Scientist: How does a binder grip a site where charged side chains, many of them acidic, mingle with tyrosine rings and exposed backbone? That is the problem posed by this OB domain-containing protein from a Thermoprotei archaeon.

The target is: MDEILNFSKVFFPVYIRELLDSPIELEEGKPVLKIEVNNFIFRVRRIRVVAEVSDSREGSRWIDYTLQDGTGEIILRVWHNTSGTSTPLLELENIYIIFGFFKEFKGFRYISPIIVREYNRGDLEAWYQQIELTRKAILKTLTV

The starting nanobody, numbered sequentially along its chain, is: EVQLVESGGGLVQAGGSLRLSCVASGITLKNNLVAWYRQPPGNERDWVATIVLDVTFYADSVKGRFTVSRDNAKNTLYLQMNSLEPEDTATYYCWDKLNVIWGQGTLVTVSS

Modelled complex:
Amino acid sequence: MDEILNFSKVFFPVYIRELLDSPIELEEGKPVLKIEVNNFIFRVRRIRVVAEVSDSREGSRWIDYTLQDGTGEIILRVWHNTSGTSTPLLELENIYIIFGFFKEFKGFRYISPIIVREYNRGDLEAWYQQIELTRKAILKTLTV
Amino acid sequence: EVQLVESGGGLVQAGGSLRLSCVASGITLKNNLVAWYRQPPGNERDWVATIVLDVTFYADSVKGRFTVSRDNAKNTLYLQMNSLEPEDTATYYCWDKLNVIWGQGTLVTVSS
């Protein structure tokens, strides 16, 4: 029997595959991911990912960047009307840490950014360990 | 020298099984994100499976049939492929995200 934990108010570290494959529920009309971690369901809306930009496409209203982290690809959508945002133009083949919201529209899943910063490839091992350690710490508090 | 070497490919009948290996030298796979990709004849490389630390991910087309694993003592990545279908015919590559390197590939042919 899976226990459900709500992380919708924190920027939860995830892999892109989890954004692609996890079931969605609506909470006040907004999509919330149900990420399964060891028999527990983590409800996640705000996310952190570290990913490389592999492609970009500029449209009339937004720029779409393809992010990949080795588990999948997802679109980061940056709206052209971004006065007051801190999202710079992103460079192909560079790695970024992205804080944002998970979004879904008619089956199309994407990230809406809040903060985007450059990330060093040399820190990727530490990133993977941060994801694991965060999840292990949470799960440890839930077991007797 | 840094390299990844795949092995274990071959010809197999539909419904059969194969176990692929990817042996790393000059680098350590332990804490890396490592993945299997495949390239069907005349097509682009497709993602198959990823392992990062103890977490695994699979493409929908292989879920329940393929298992990725890593033996850190042998510095080796494995792909156990069961219930093979002709659509699984491809050259299989391992890939290491941290060092940005590919293996040379091993051919799997699944006959109907």

Colleague: It has to reconcile packing, charge and hydrogen bonding. The structures and binding effects here are all inferred by computation, not observed.

Scientist: In the first trial, do the binder substitutions Phe57→Val and Lys97→Tyr make the predicted association less stable?

Colleague: Yes, it is predicted to be far less stable. Phe57, in CDR2, rests against target Tyr15, Arg17 and Thr71. Lys97, in CDR3, forms a salt bridge with target Glu52 and touches Asp69 and Leu124. The variant has no reliable docking position, and neither substitution can be blamed individually.

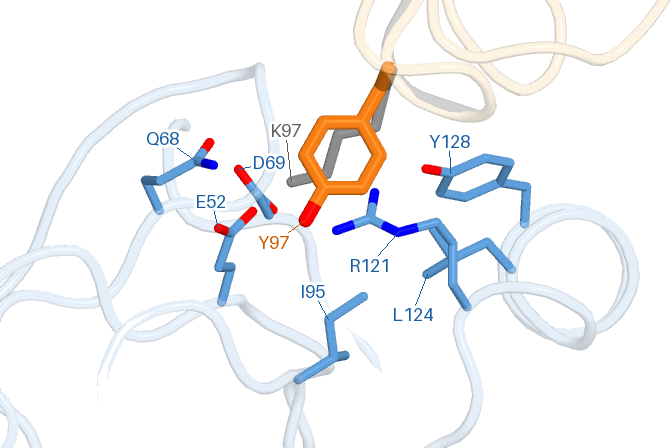
Lys97→Tyr is overlaid on the earlier pose, with the old side chain gray, the new one orange and target residues, including Glu52 and Asp69, blue. Each close-up shows one of several predicted models, with close polar atoms joined by dashes; the text counts only contacts that most of the models share.

Scientist: Is the binder expected to bind better with Leu33→Phe?

Colleague: No, far worse in the prediction. Leu33, in CDR1, fits against target Gly70 and Tyr128. With phenylalanine, no convincing complex emerges, perhaps because the ring is too bulky there.

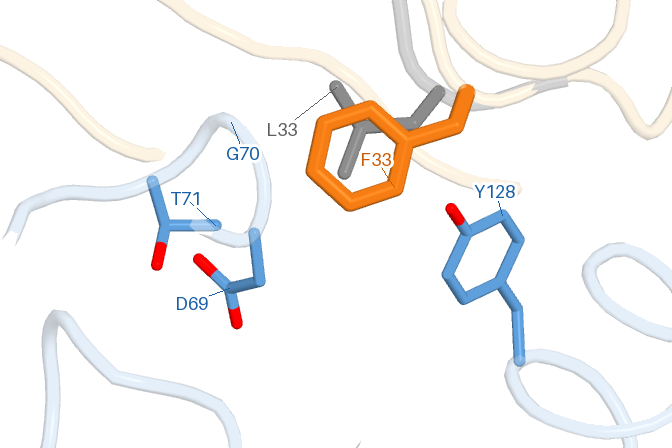
Leu33→Phe is shown beside target Gly70 and Tyr128.

Scientist: Is Lys97→Phe likely to make the binder stickier?

Colleague: No, it is predicted to be much less sticky, with its placement uncertain. Phenylalanine gives up the salt bridge to target Glu52 and offers no polar group in return, which may explain the loss.

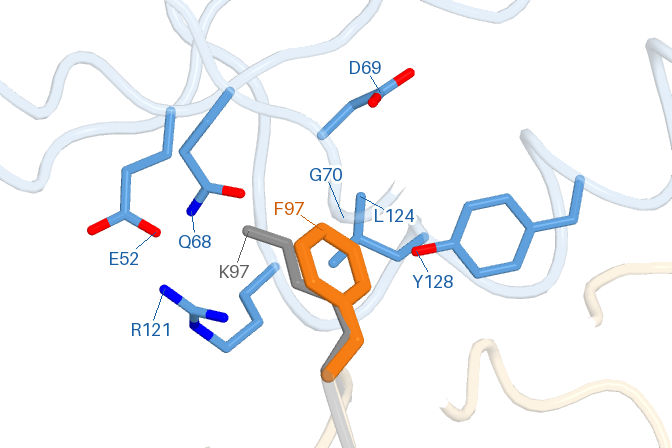
Lys97→Phe is overlaid on the earlier pose near target Glu52, Asp69 and Leu124.

Scientist: Do Asn32→Lys and Val100→Tyr reduce predicted binding?

Colleague: Yes, modelled binding falls, and the binder docks differently. In CDR1, Asn32 only grazes target Glu125 and Tyr128, whereas Lys32 lands near target Arg17, where like charges may repel. In CDR3, Val100 touches target Arg121, but Tyr100 finds no lasting partner. Either substitution could be responsible.

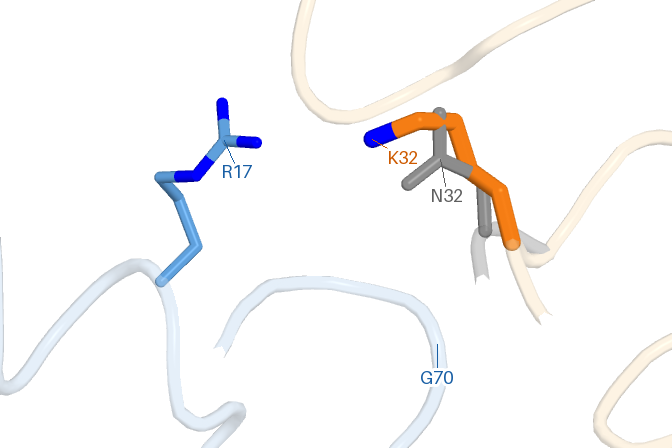
Asn32→Lys is shown near target Arg17 and Gly70, with the old binder overlaid on the new pose.

Scientist: Suppose someone swaps in Leu53→His. Would that be a predicted upgrade?

Colleague: Yes, an upgrade in computed binding, and this becomes the running best. Leu53, in CDR2, lies against target Tyr128, Gln129 and Glu132. Histidine keeps the Tyr128 and Glu132 contacts and adds a hydrogen bond to Glu132, so it probably suits this polar stretch of helix better.

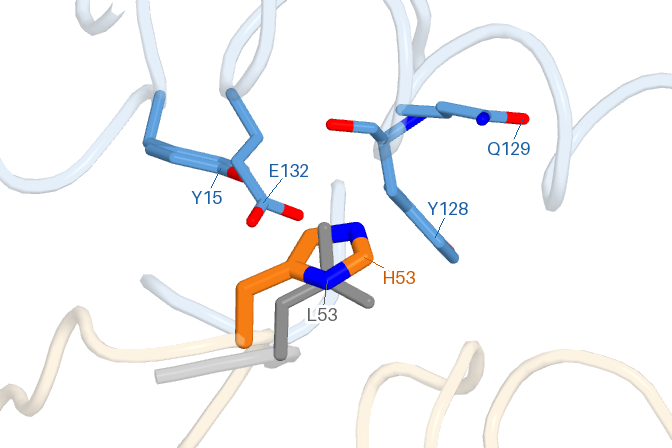
Leu53→His is shown with target Tyr128, Gln129 and Glu132.

Scientist: Could Val55→Phe with Phe57→Asp weaken the modelled interaction?

Colleague: Yes, it is expected to weaken greatly, leaving no dependable bound arrangement. Val55, in CDR2, merely brushes target Tyr15, while Phe57 covers target Tyr15, Arg17, Glu18 and Thr71. Losing that ring and placing an acid near Glu18 may be costly, though the two substitutions are not separated.

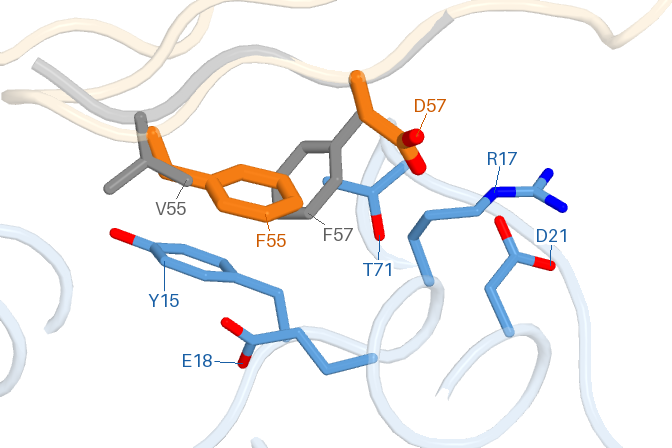
Val55→Phe and Phe57→Asp are overlaid on the earlier pose near target Tyr15, Arg17 and Glu18.

Scientist: Does Asp54→Ser make the computed association less stable?

Colleague: No, it is predicted to become more stable, so Ser54 joins His53 in the running best. Asp54, in CDR2, holds a negative charge close to target Glu132. Serine hydrogen-bonds to that glutamate, plausibly turning a repulsion into an attraction.

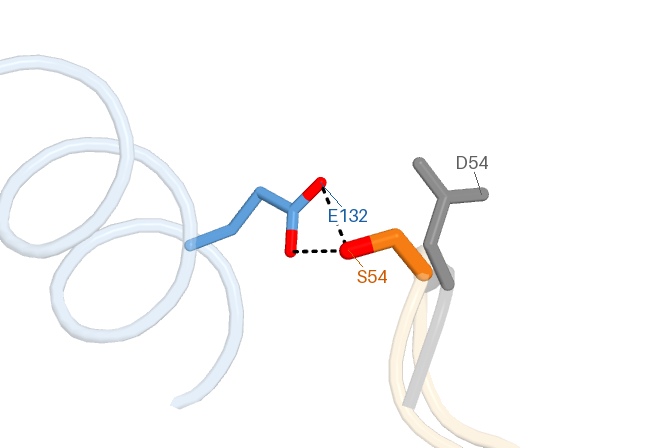
Asp54→Ser is shown beside target Glu132.

Scientist: Is binding predicted to be better with Asn31→Asp?

Colleague: No, predicted binding is about the same, and Asn31 stays. Both side chains at this CDR1 position touch target Glu125. The contacts don't explain why the added negative charge is tolerated.

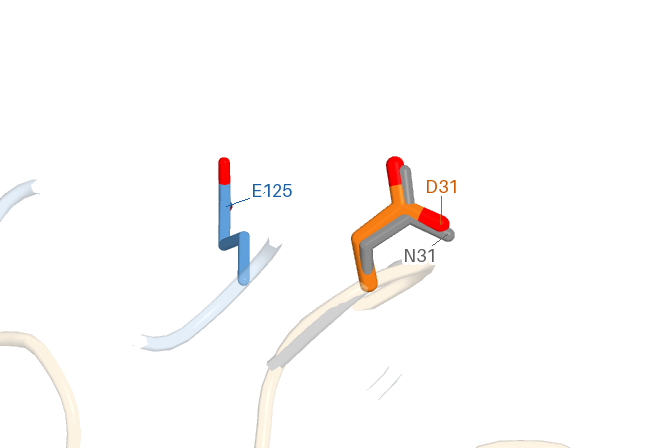
Asn31→Asp is shown beside target Glu125.

Scientist: Are Lys97→Pro and Leu98→Met likely to make the binder stickier?

Colleague: No, far less sticky by prediction, with no clear way of docking. Lys97 pairs with target Glu52 and makes a backbone hydrogen bond to target Arg121, while its CDR3 neighbour Leu98 contacts target Arg121, Leu124 and Glu125. Proline removes the charge and may distort the loop, but methionine could contribute too.

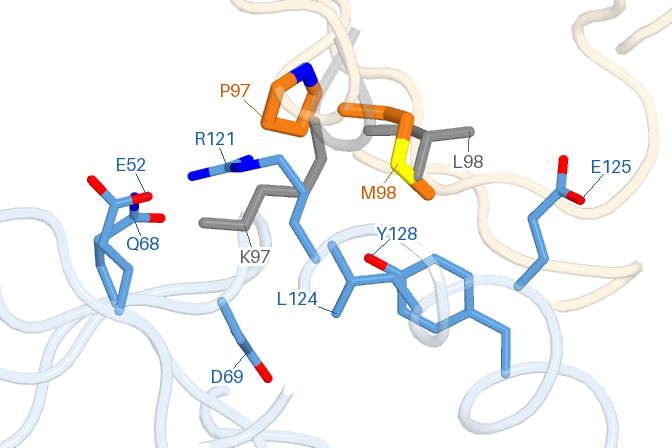
Lys97→Pro and Leu98→Met are overlaid on the earlier pose near target Glu52, Arg121 and Glu125.

Scientist: Does Ser54→Tyr reduce modelled binding?

Colleague: Yes, the prediction is reduced binding. Tyrosine leans on target Glu132 without serine's hydrogen bond, and binder Leu98 loses its contact with target Arg121. A hydroxyl on a short side chain seems better placed here.

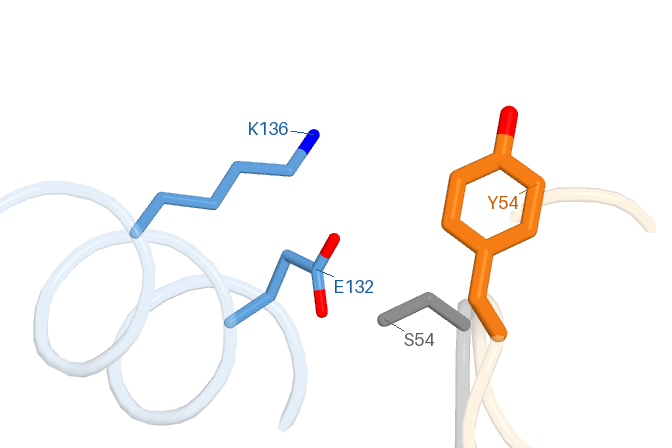
Ser54→Tyr is shown with target Glu132 and Lys136.

Scientist: Suppose Asn31→Met and His53→Arg go in together. Is an upgrade expected?

Colleague: No, the prediction is more of a wash, and neither is kept. Met31 touches target Glu125 as asparagine does. His53 now contacts target Tyr128 and Glu132 without its earlier hydrogen bond. Arginine adds a Gln129 contact and a Glu132 salt bridge, but exposed salt bridges compete with water, which may limit the benefit.

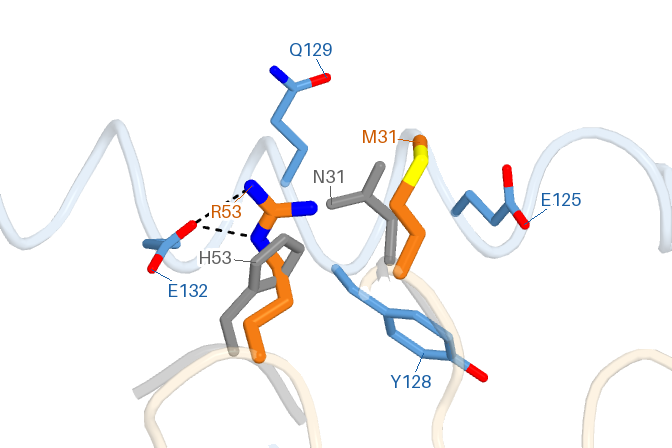
Asn31→Met and His53→Arg are shown with target Glu125, Tyr128, Gln129 and Glu132.

Scientist: Could Leu33→His weaken the predicted interaction?

Colleague: Yes, it is expected to weaken sharply. Leucine's fit against target Gly70 and Tyr128 gives way to an unsettled complex. Both a polar and a nonpolar ring fare badly here, suggesting that shape matters.

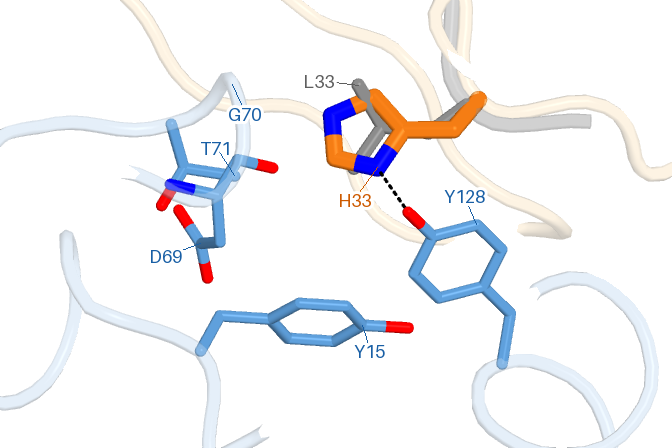
Leu33→His is shown near target Gly70, Thr71 and Tyr128.

Scientist: Does Val100→Ile make the modelled association less stable?

Colleague: No, computed stability is about the same, and Val100 stays. Valine only skims target Arg121 in the running best. Isoleucine makes fuller contact, apparently to little effect.

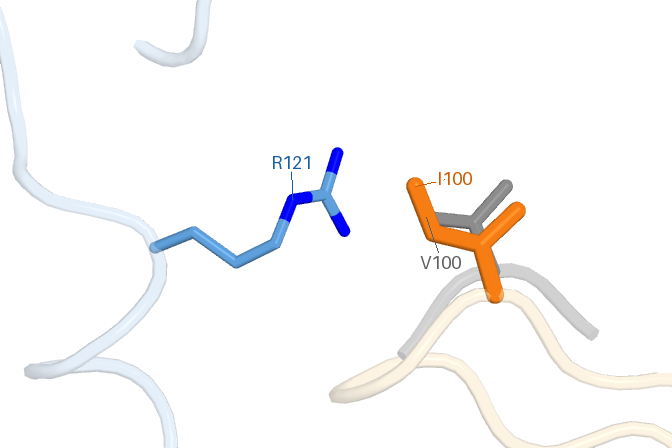
Val100→Ile is shown beside target Arg121.

Scientist: Is the binder predicted to bind better with His53→Trp?

Colleague: No, predicted binding is far worse, and the binder cannot be placed with confidence. Tryptophan's broad, rigid rings may not fit against target Tyr128 and Glu132, where histidine, leucine and flexible arginine all find room.

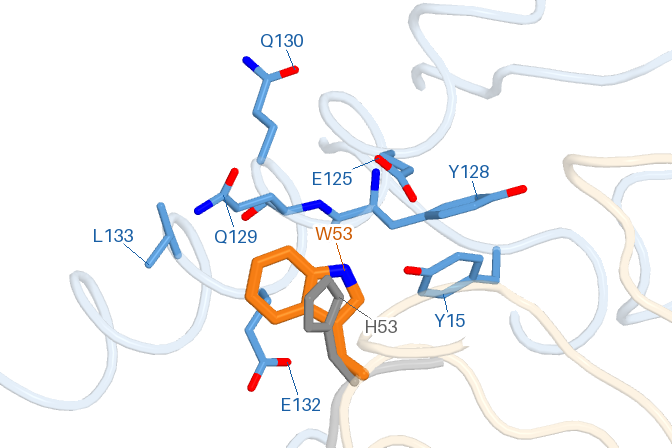
His53→Trp is overlaid on the earlier pose near target Tyr128, Gln129 and Glu132.

Scientist: Is Phe57→His likely to make the binder stickier?

Colleague: No, it is expected to be much less sticky. Histidine still meets target Arg17, Glu18 and Thr71 but loses Tyr15. Binder Val55 picks up that tyrosine, while binder Leu98 loses target Arg121. This patch seems to need phenylalanine's larger, more hydrophobic ring.

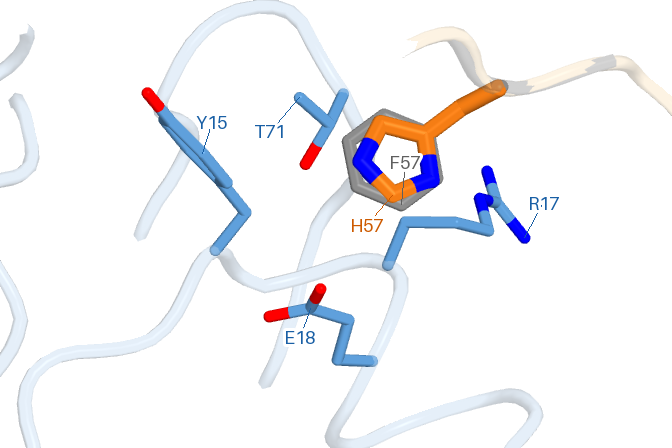
Phe57→His is shown with target Tyr15, Arg17, Glu18 and Thr71.

Scientist: Do Lys97→Tyr and Leu98→Lys reduce computed binding?

Colleague: No, they increase predicted binding, and both enter the running best. Tyr97 trades the salt bridge for hydrogen bonds to the backbone of target Glu52 and Gln68, and nestles against target Gln68, Asp69, Gly70 and Leu124. Lys98 forms a salt bridge with target Glu125, which leucine only touches, and contacts target Gly122 and Leu124. Both make backbone hydrogen bonds to target Arg121, and binder Asn32 now settles against Glu125.

Neither substitution earns the credit alone. Tyr97 also appears in the first trial, so the loss there may reflect the removal of Phe57, the absence of Lys98, or both.

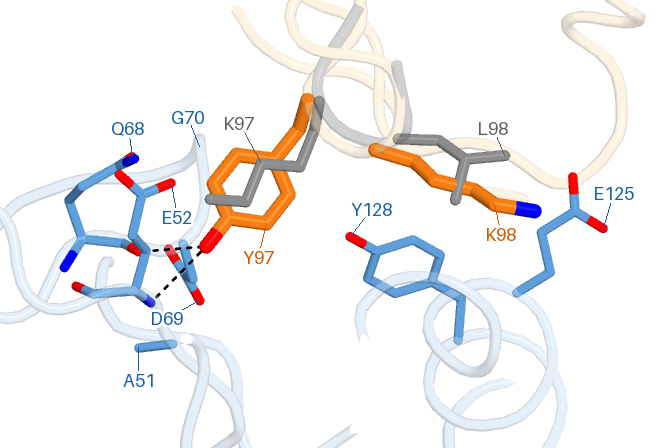
Lys97→Tyr and Leu98→Lys are shown with target Glu52, Gln68, Asp69 and Glu125.

Scientist: Suppose someone swaps in Tyr97→Asp. Would that upgrade predicted binding?

Colleague: No, it is a large predicted downgrade, with no trustworthy docking. Aspartate probably cannot reproduce tyrosine's packing or reach its backbone partners, and it would bring negative charge toward target Glu52 and Asp69.

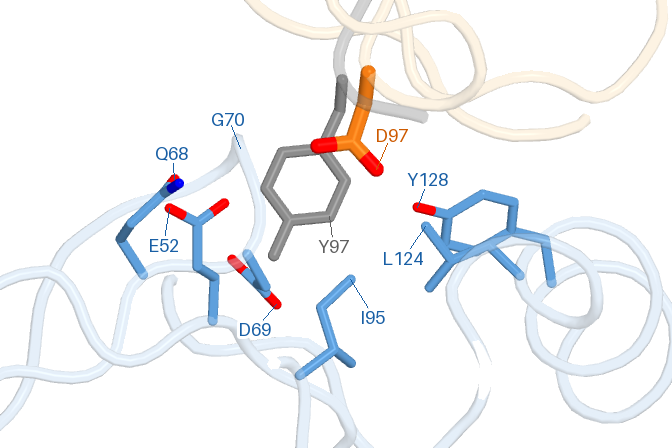
Tyr97→Asp is overlaid on the earlier pose near target Glu52, Gln68 and Asp69.

Scientist: Which design is best overall?

Colleague: The one carrying Leu53→His, Asp54→Ser, Lys97→Tyr and Leu98→Lys. It is predicted to bind far better than the start, with a confidently modelled interface.

Its sequence is: EVQLVESGGGLVQAGGSLRLSCVASGITLKNNLVAWYRQPPGNERDWVATIVHSVTFYADSVKGRFTVSRDNAKNTLYLQMNSLEPEDTATYYCWDYKNVIWGQGTLVTVSS

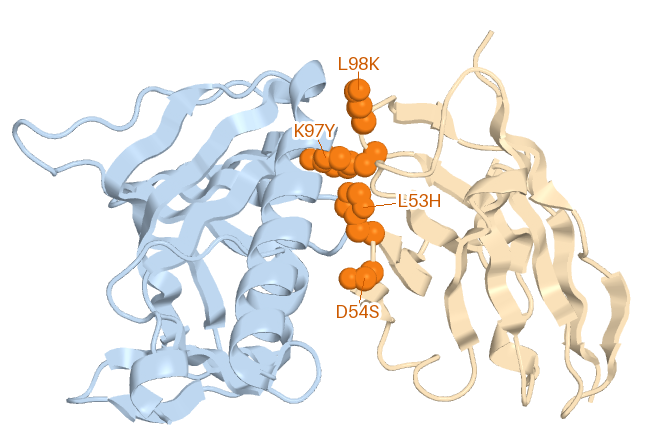
The final complex shows the target in pale blue and the binder in pale orange, with side chains that differ from the start as orange spheres.

Scientist: So what does this target want from a binder?

Colleague: The predictions favor keeping two hydrophobic anchors: Leu33 against target Gly70 and Tyr128, and Phe57 across target Tyr15, Arg17, Glu18 and Thr71. Binder Trp47, Thr50, Val52 and Trp95 also make contact, but no trial varies them.

Facing target Glu132, they favor polar partners: histidine at 53, with arginine a possible alternative, and a small, neutral hydrogen-bond donor such as serine at 54. In CDR3, they favor Tyr97 and Lys98 together, one reaching the target's backbone and the other pairing with its Glu125. Binder positions 31 and 100 appear to tolerate modest changes without gain.

They argue against rings at binder position 33, tryptophan at 53, an acid or bulky ring at 54, and replacing Phe57. At 97, they disfavor aspartate, phenylalanine introduced alone and possibly proline.